# Mutating a minibinder against TfoX

The target is the DNA transformation protein TfoX from Verrucomicrobiota, or possibly one domain of it. The site spans several strands and their adjoining loops, where aromatic side chains and methionines are bordered by charged residues.

Target sequence: MPKPNEFVSHLLDLLRPLGDVRARAMFGGWGFYHAEKMFALVAFETFFVKADEASRTEFESLGLEPFTYEASGGKRAVMAYFTVPSDALESSPMLCDWARKGIEAAARAADGKRKAKPATRKPRHSRI

Starting binder sequence: MKLDFRITKKEFEEFAEYLEKQYEALEKLVKKLGNKGSEKEKIIRQIQAFMWFIFLELEENVEQ

Co-folded model of the target and the binder:
């Protein structure tokens, strides 16, 4: 029932060519999902895209800001989410290019966990 | 940090719902204080950002 605000609606419109992009309201912001995996988020009215070791340098070389929180001792802890260039927020082709980096990072993370999984069968659980 | 355990989808959804309620309680507190840019607001926003971190880590450890 929550309605996207104008910013989130704008982002969804620009991201439409990717197909199967859904935004879920959470924590006063939004999580963006593709293929059931979060690839981006909006927190504090700022759009962040998931990154990993394969893509992080692309964000950092452009001086793009990470999503951070302040840890003990005043140190900033960096989460693996980065802003995009401001002009991408007004260009569907550009935003989709940045979003694909997030989608690929999310896919690599899922693949890495699958390869590390033991071969042991698990009891069945109800799906919810 | 890497977590070495898995949680069920149901357990994750219950934790996420609880985190969401706590996040909203903090947001209401910030509004009631009306002290934008204060040290108290900064601390609350840090806790909220940490709640994002916890959520993201838990979601990645949900059993398939």
């Amino acid at each position: 029932m929550p309605k996207p605000n104008e910013f989130v609606s704008h982002l969804l419109d620009l991201l439409r060519p990717l197909g199967d992009v859904r935004a879920r309201a959470m924590f006063g912001g939004w999580g963006f999902y593709h293929a059931e995996k979060m690839f981006a988020l909006v927190a504090f009215e700022t759009f962040f895209v998931k990154a990993d070791e394969a893509s992080r340098t692309e964000f950092e070389s452009l001086g793009l800001e990470p999503f951070t929180y302040e840890a003990s001792g005043g140190k900033r802890a960096v989460m693996a989410y980065f802003t995009v260039p401001s002009d991408a927020l007004e260009s569907s082709p550009m935003l989709c290019d940045w979003a694909r980096k997030g989608i690929e990072a999310a896919a690599r993370a899922a693949d890495g966990k699958r390869k590390a999984k033991p071969a042991t069968r698990k009891p069945r659980h109800s799906r919810i | 940090m890497k977590l070495d355990f898995r949680i069920t989808k149901k357990e994750f959804e219950e934790f996420a719902e609880y985190l969401e309620k706590q996040y909203e309680a903090l947001e209401k507190l910030v509004k009631k204080l009306g002290n934008k840019g204060s040290e108290k607001e900064k601390i609350i926003r840090q806790i909220q950002a940490f709640m994002w971190f916890i959520f993201l880590e838990l979601e990645e450890n949900v059993e398939q």

The binder has 64 residues. Its first helix lies against target Met26 and Phe27, and its second runs across the strands. Every structure here is modelled, and every verdict on binding is a prediction drawn from the modelled interface, with nothing measured. Each mutant is compared with the parent sequence, meaning the best design so far.

1. Q: Binder Gln46, in the second helix, rests against target Glu70 and hydrogen-bonds to it. What does a positive charge do here, as in Q46R? A: The calculation rates the mutant about level with the parent sequence, which stays. Arg46 forms a salt bridge with Glu70, while binder Arg6 comes near the like-charged target Lys113. These effects may offset each other, or one polar contact may simply be as useful as the other.

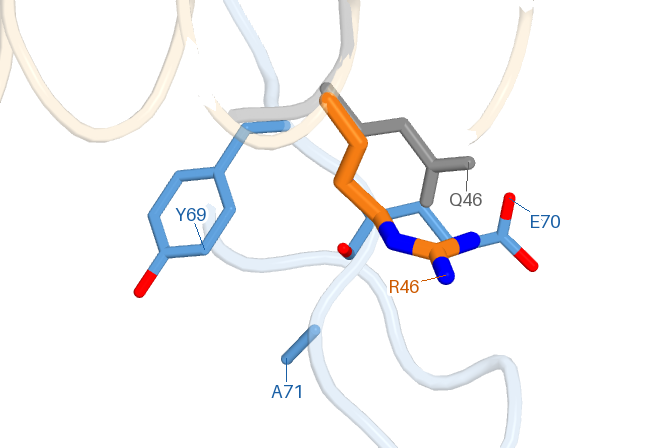
Q46R beside target Tyr69, Glu70 and Ala71, with the old side chain gray, the new one orange and target residues blue. These views use one predicted model apiece and draw its polar contacts as dashes; a bond that most other predictions lack is treated as absent in the text.

2. Q: Binder Glu13, in the first helix, and Glu63, in the tail, make no lasting contact with the target. What follows from E13Q with E63R? A: Performance in silico is essentially unchanged, and neither mutation is kept. The new residues also find no regular partner, which probably explains why their charge matters so little.

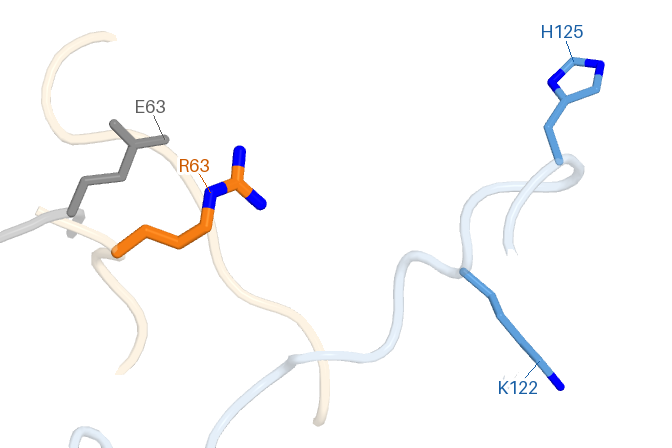
E63R, shown with target Lys122 and His125.

3. Q: Binder Leu56, in the second helix, sits against target Met38 and Tyr81. How does its isomer fare in L56I? A: The mutant outperforms in silico and becomes the parent sequence. Ile56 keeps both partners and adds target Met79. Binder Ala49 also gains target Phe67, and binder Trp52 gains target Gly29. Since size and hydrophobicity hardly change, branching nearer the backbone probably lets the helix settle better on this surface.

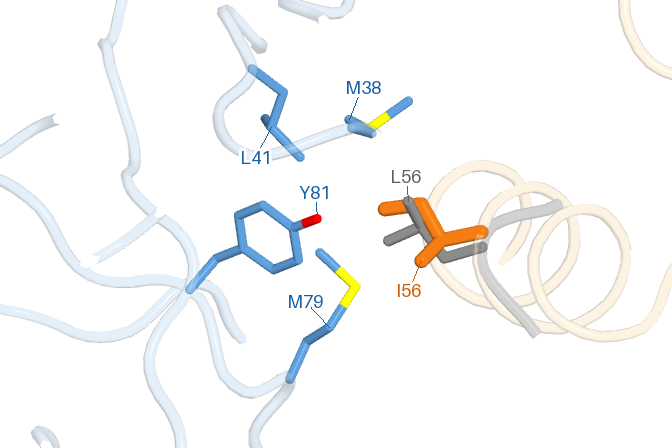
L56I among target Met38, Leu41, Met79 and Tyr81.

4. Q: Binder Glu20, in the first helix, touches target Met26 and Phe27 and hydrogen-bonds to the Phe27 backbone. Binder Ile56 meets target Met38, Met79 and Tyr81. What if both turn aromatic, through E20Y and I56F? A: The pair is strongly disfavored by the calculation and is dropped. The model cannot place the binder reliably, so there are no new contacts to interpret. Crowding or a lost hydrogen bond is plausible, but this mutant cannot separate the two mutations.

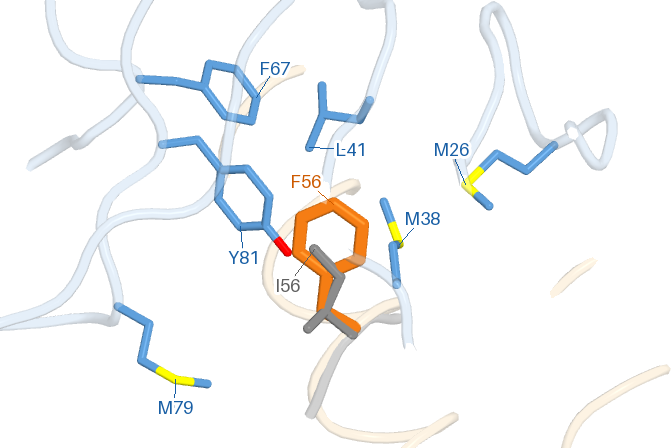
I56F, shown with target residues including Met38, Leu41, Met79 and Tyr81.

5. Q: Binder Glu59, late in the second helix, lies against target Tyr33 and hydrogen-bonds to it. What happens when E59D shortens the side chain? A: It underperforms in silico, so glutamate stays. Asp59 only grazes target Tyr33 and Met38. Binder Glu20 also loses its hydrogen bond to the target backbone, and binder Ile56 loses Met38. The charge is the same, so reach seems to matter, although aspartate's lower helix propensity could contribute.

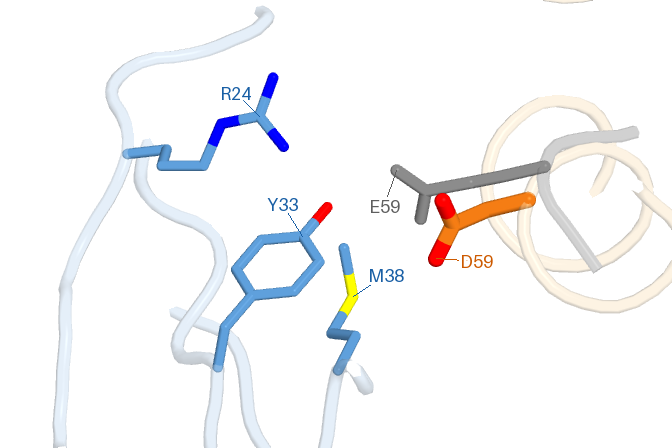
E59D near target Arg24, Tyr33 and Met38.

6. Q: Binder Asn61, near the end of the second helix, just brushes target Lys113. What is the effect of N61D? A: The calculation has no clear preference, and the parent sequence stands. Asp61 forms a salt bridge with Lys113, and binder Gln46 bonds to the backbone of target Glu70, but binder Ala49 loses target Phe44. A salt bridge at the rim may barely repay the cost of taking water from its charges.

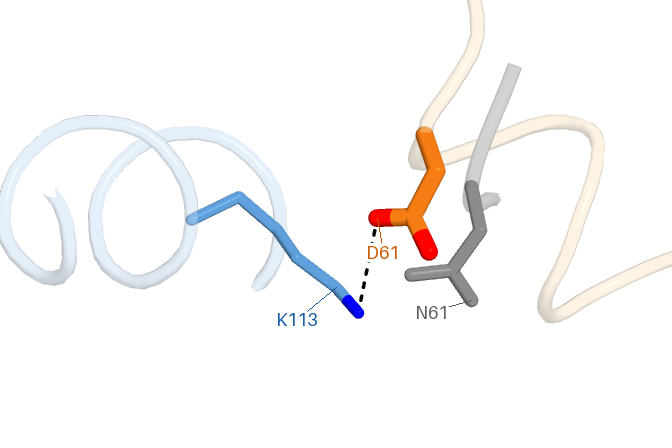
N61D beside target Lys113.

7. Q: Binder Leu19, in the first helix, touches target Phe27. Binder Trp52, in the second, lies among target Met26, Phe27, Gly29, Leu41, Ala43 and Phe67. How do L19F and W52F fare together? A: They underperform by a wide margin in silico and are discarded. No dependable arrangement of the complex emerges. Phenylalanine may be too small for the space that tryptophan fills, though added bulk at binder position 19 could also be responsible.

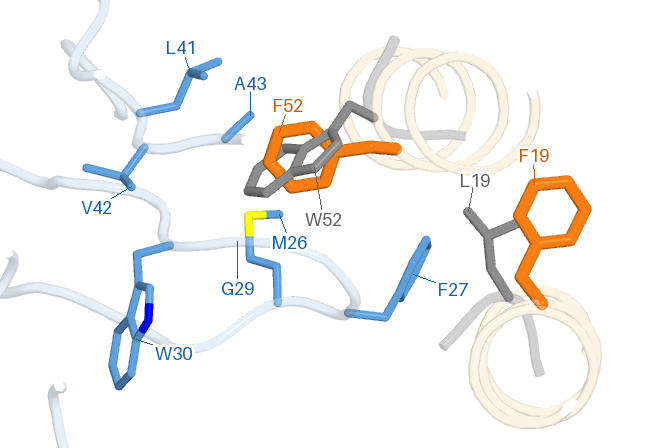
W52F and L19F, with target residues including Met26, Phe27, Leu41 and Ala43.

8. Q: Binder Glu20 holds target Met26 and Phe27, including the Phe27 backbone, while binder Ile56 meets target Met38, Met79 and Tyr81. What comes of E20V with the reversion I56L? A: The calculation heavily disfavors this mutant, and the parent sequence is retained. Val20 touches only Phe27, and its side chain cannot hydrogen-bond. Leu56 keeps the isoleucine's partners and adds target Leu41. Losing the glutamate's contacts is a likely cost, but leucine has already ranked below isoleucine, so both mutations may contribute.

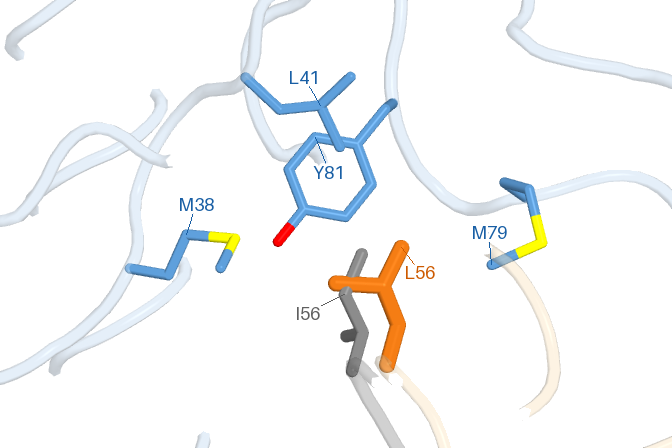
I56L among target Met38, Leu41, Met79 and Tyr81.

9. Q: Binder Tyr23, in the first helix, leans on target Phe27 and hydrogen-bonds to its backbone. Binder Ala49, in the second, touches target Phe44, Phe67 and Tyr69. What do Y23F and A49R do? A: Together they are favored by the calculation, and both enter the parent sequence. Phe23 stays on Phe27 without the hydrogen bond. Arg49 lies along Phe44 and Phe67 and bonds to the backbone of target Thr68, while binder Gln46 bonds to that of target Glu70. Arginine's long stem and polar tip may suit aromatic rings beside exposed backbone, but neither mutation is tested alone.

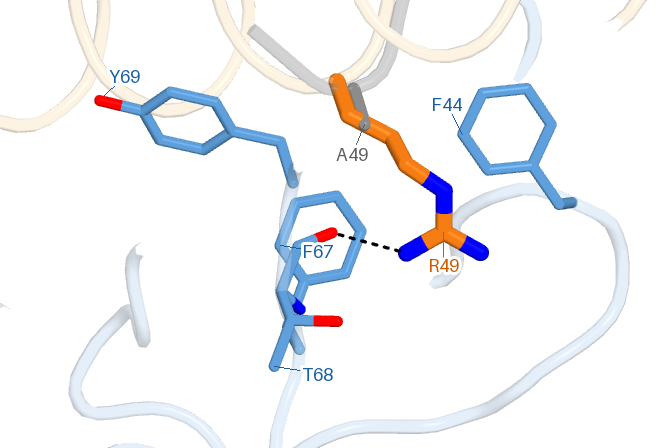
A49R with target Phe44, Phe67, Thr68 and Tyr69.

10. Q: Binder Gln46 and Arg49 now hydrogen-bond to the target backbone at Glu70 and Thr68, respectively. Where do Q46T and R49H lead? A: This mutant underperforms in silico and is set aside. Thr46 touches target Tyr69, and His49 keeps target Phe44 and Phe67, but both backbone bonds disappear. The shorter side chains probably cannot reach, and a new salt bridge from binder Glu60 to target Lys113 apparently does not compensate.

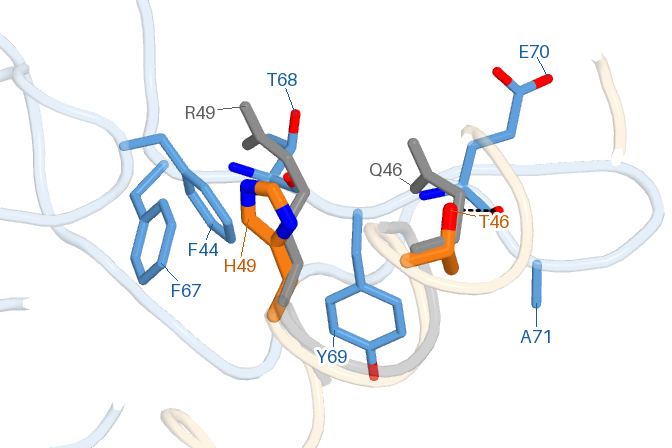
R49H and Q46T, with target Phe44 and the stretch from Phe67 to Ala71.

11. Q: Binder Lys2, in the opening loop, has only a faint contact with target Arg127. Binder Phe55, in the second helix, nestles against target Met26, Phe27 and Met38. What about K2L with F55L? A: The pair is disfavored by the calculation and is not carried forward. Leu2 has no stable partner, and Leu55 retains only Phe27, which binder Met51 now touches too. Since position 2 hardly participates, losing the ring's contact with the methionines is the likelier cause.

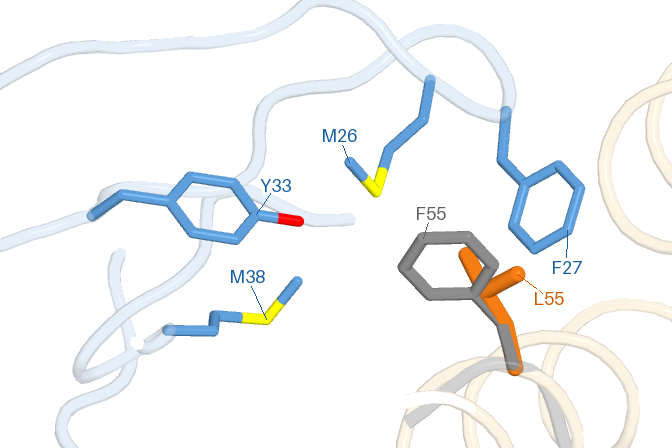
F55L near target Met26, Phe27, Tyr33 and Met38.

12. Q: Binder Ile56 still sits against target Met38, Met79 and Tyr81. What does I56F do alone? A: In silico it greatly underperforms the parent sequence, so isoleucine remains. Phe56 trades Met38 for target Leu41. Binder Gln46 no longer rests on target Glu70, nor binder Glu59 on target Tyr33. Changes so far apart suggest that the ring displaces the helix, which may also help explain the result for E20Y with I56F.

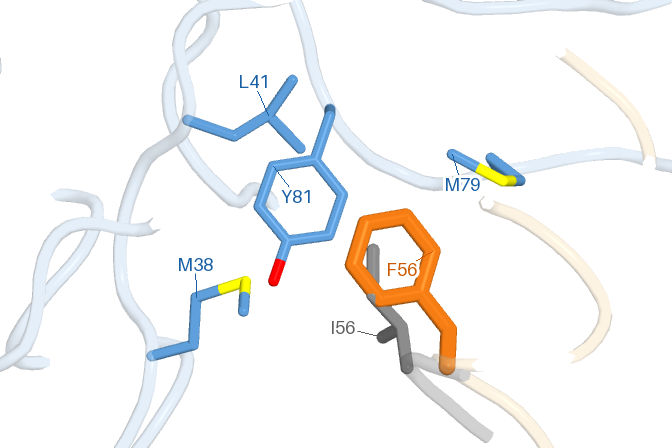
I56F among target Met38, Leu41, Met79 and Tyr81.

13. Q: Binder Phe53, in the second helix, contacts target Tyr69 and Met79. What happens when F53A removes its ring? A: The calculation favors the mutant, which becomes the parent sequence. Ala53 still touches both partners. Binder Phe23 gains target Gly28, binder Arg45 gains target Phe44, and binder Gln48 bonds to the backbone of target Phe27. In exchange, binder Gln46 leaves target Glu70, and binder Trp52 leaves target Gly29 and Ala43. The ring may have been a wedge whose removal lets the helix seat more comfortably.

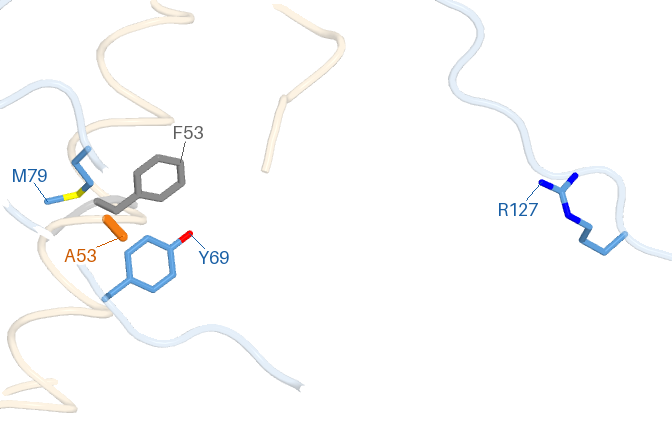
F53A with target Tyr69, Met79 and Arg127.

14. Q: Binder Phe55 lies against target Met26, Phe27 and Met38. How does an added hydroxyl fare in F55Y? A: Tyrosine underperforms in silico, and phenylalanine is kept. Tyr55 has the same partners, and binder Trp52 and Ile56 gain contacts. However, binder Phe23 loses target Gly28, binder Met51 loses Phe27, and binder Gln48 loses its bond to the Phe27 backbone. Making room for the hydroxyl may tilt the binder away from that loop.

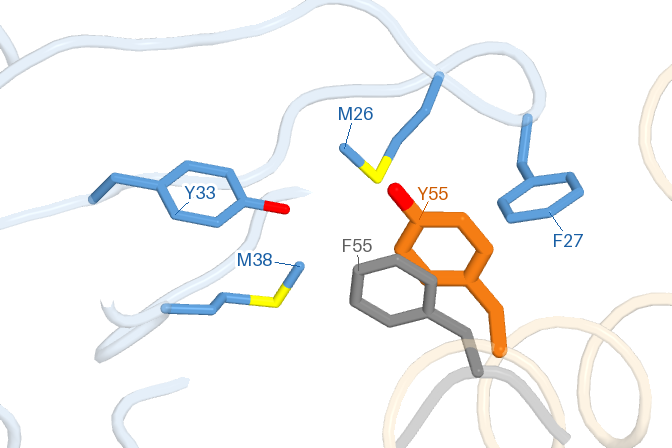
F55Y near target Met26, Phe27, Tyr33 and Met38.

15. Q: Binder Gln48, in the second helix, touches target Phe44 and hydrogen-bonds to the backbone of target Phe27 and Gly28. What results from Q48M? A: It is disfavored by the calculation, so glutamine stays. Met48 keeps Phe44 but makes neither bond. Its neighbours rearrange: binder Trp52 gains a bond to the Phe27 backbone, for example, while binder Arg45 loses Phe44 and binder Met51 loses Phe27. The amide probably secures this loop in a way that a nonpolar chain of similar length cannot.

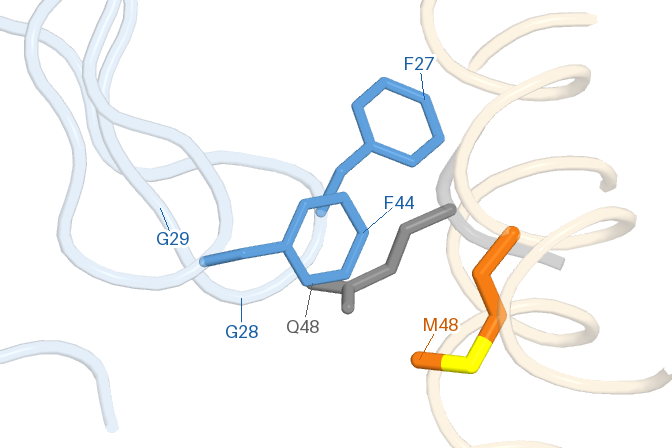
Q48M beside target Phe27, Gly28, Gly29 and Phe44.

16. Q: Binder Phe50, in the second helix, rests on target Tyr69. What does a hydroxyl do here, in F50Y? A: The mutant roughly ties with the parent sequence in silico and is not adopted. Tyr50 keeps Tyr69, touches target Glu70 and hydrogen-bonds to its backbone. The added contacts do not explain the tie, though the new bond may merely replace one to water.

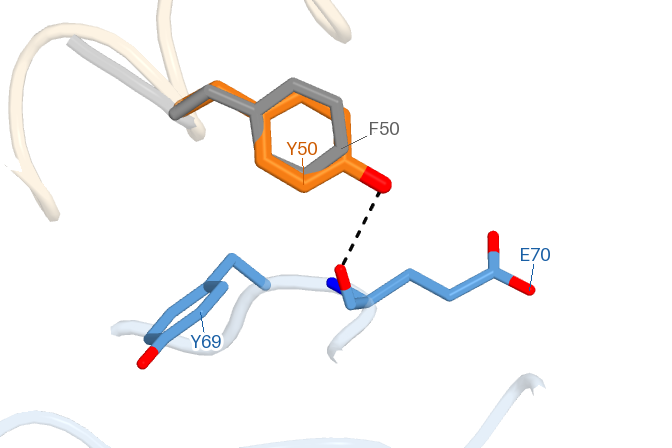
F50Y beside target Tyr69 and Glu70.

The best design overall is mutant 13, which carries Y23F, A49R, F53A and L56I. It far outperforms the starting design in silico, and its interface is predicted with confidence.

Final binder sequence: MKLDFRITKKEFEEFAEYLEKQFEALEKLVKKLGNKGSEKEKIIRQIQRFMWAIFIELEENVEQ

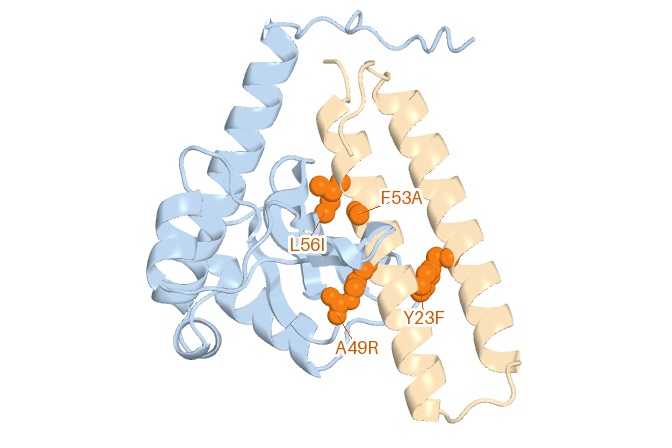
The whole final complex, with the target pale blue, the binder pale orange and the side chains that differ from the start as orange spheres.

For this target, the predictions favor a hydrophobic centre with carefully matched side chains. Binder Trp52 spreads across target Met26, Phe27, Trp30, Met38, Leu41 and Phe67, and binder Phe55 covers target Met26, Phe27 and Met38. Isoleucine is preferred at binder position 56, against target Met79 and Tyr81, and a small alanine at 53, against target Tyr69 and Met79. Binder Leu19 and Phe23 flank target Phe27.

Around that centre, the predictions favor polar side chains long enough to reach the target's backbone: binder Glu20 and Gln48 at the loop containing target Phe27, and binder Arg49 at target Thr68. They also prefer glutamate to aspartate at binder position 59. The evidence for binder positions 19, 20, 23, 49 and 52 comes only from paired mutations and is less certain.

Extra salt bridges at the rim bring no clear predicted gain. The changes to avoid in the binder, as far as the predictions show, are an aromatic ring at 56, leucine or tyrosine at 55, and shorter or nonpolar replacements for the side chains that hydrogen-bond to the target's backbone.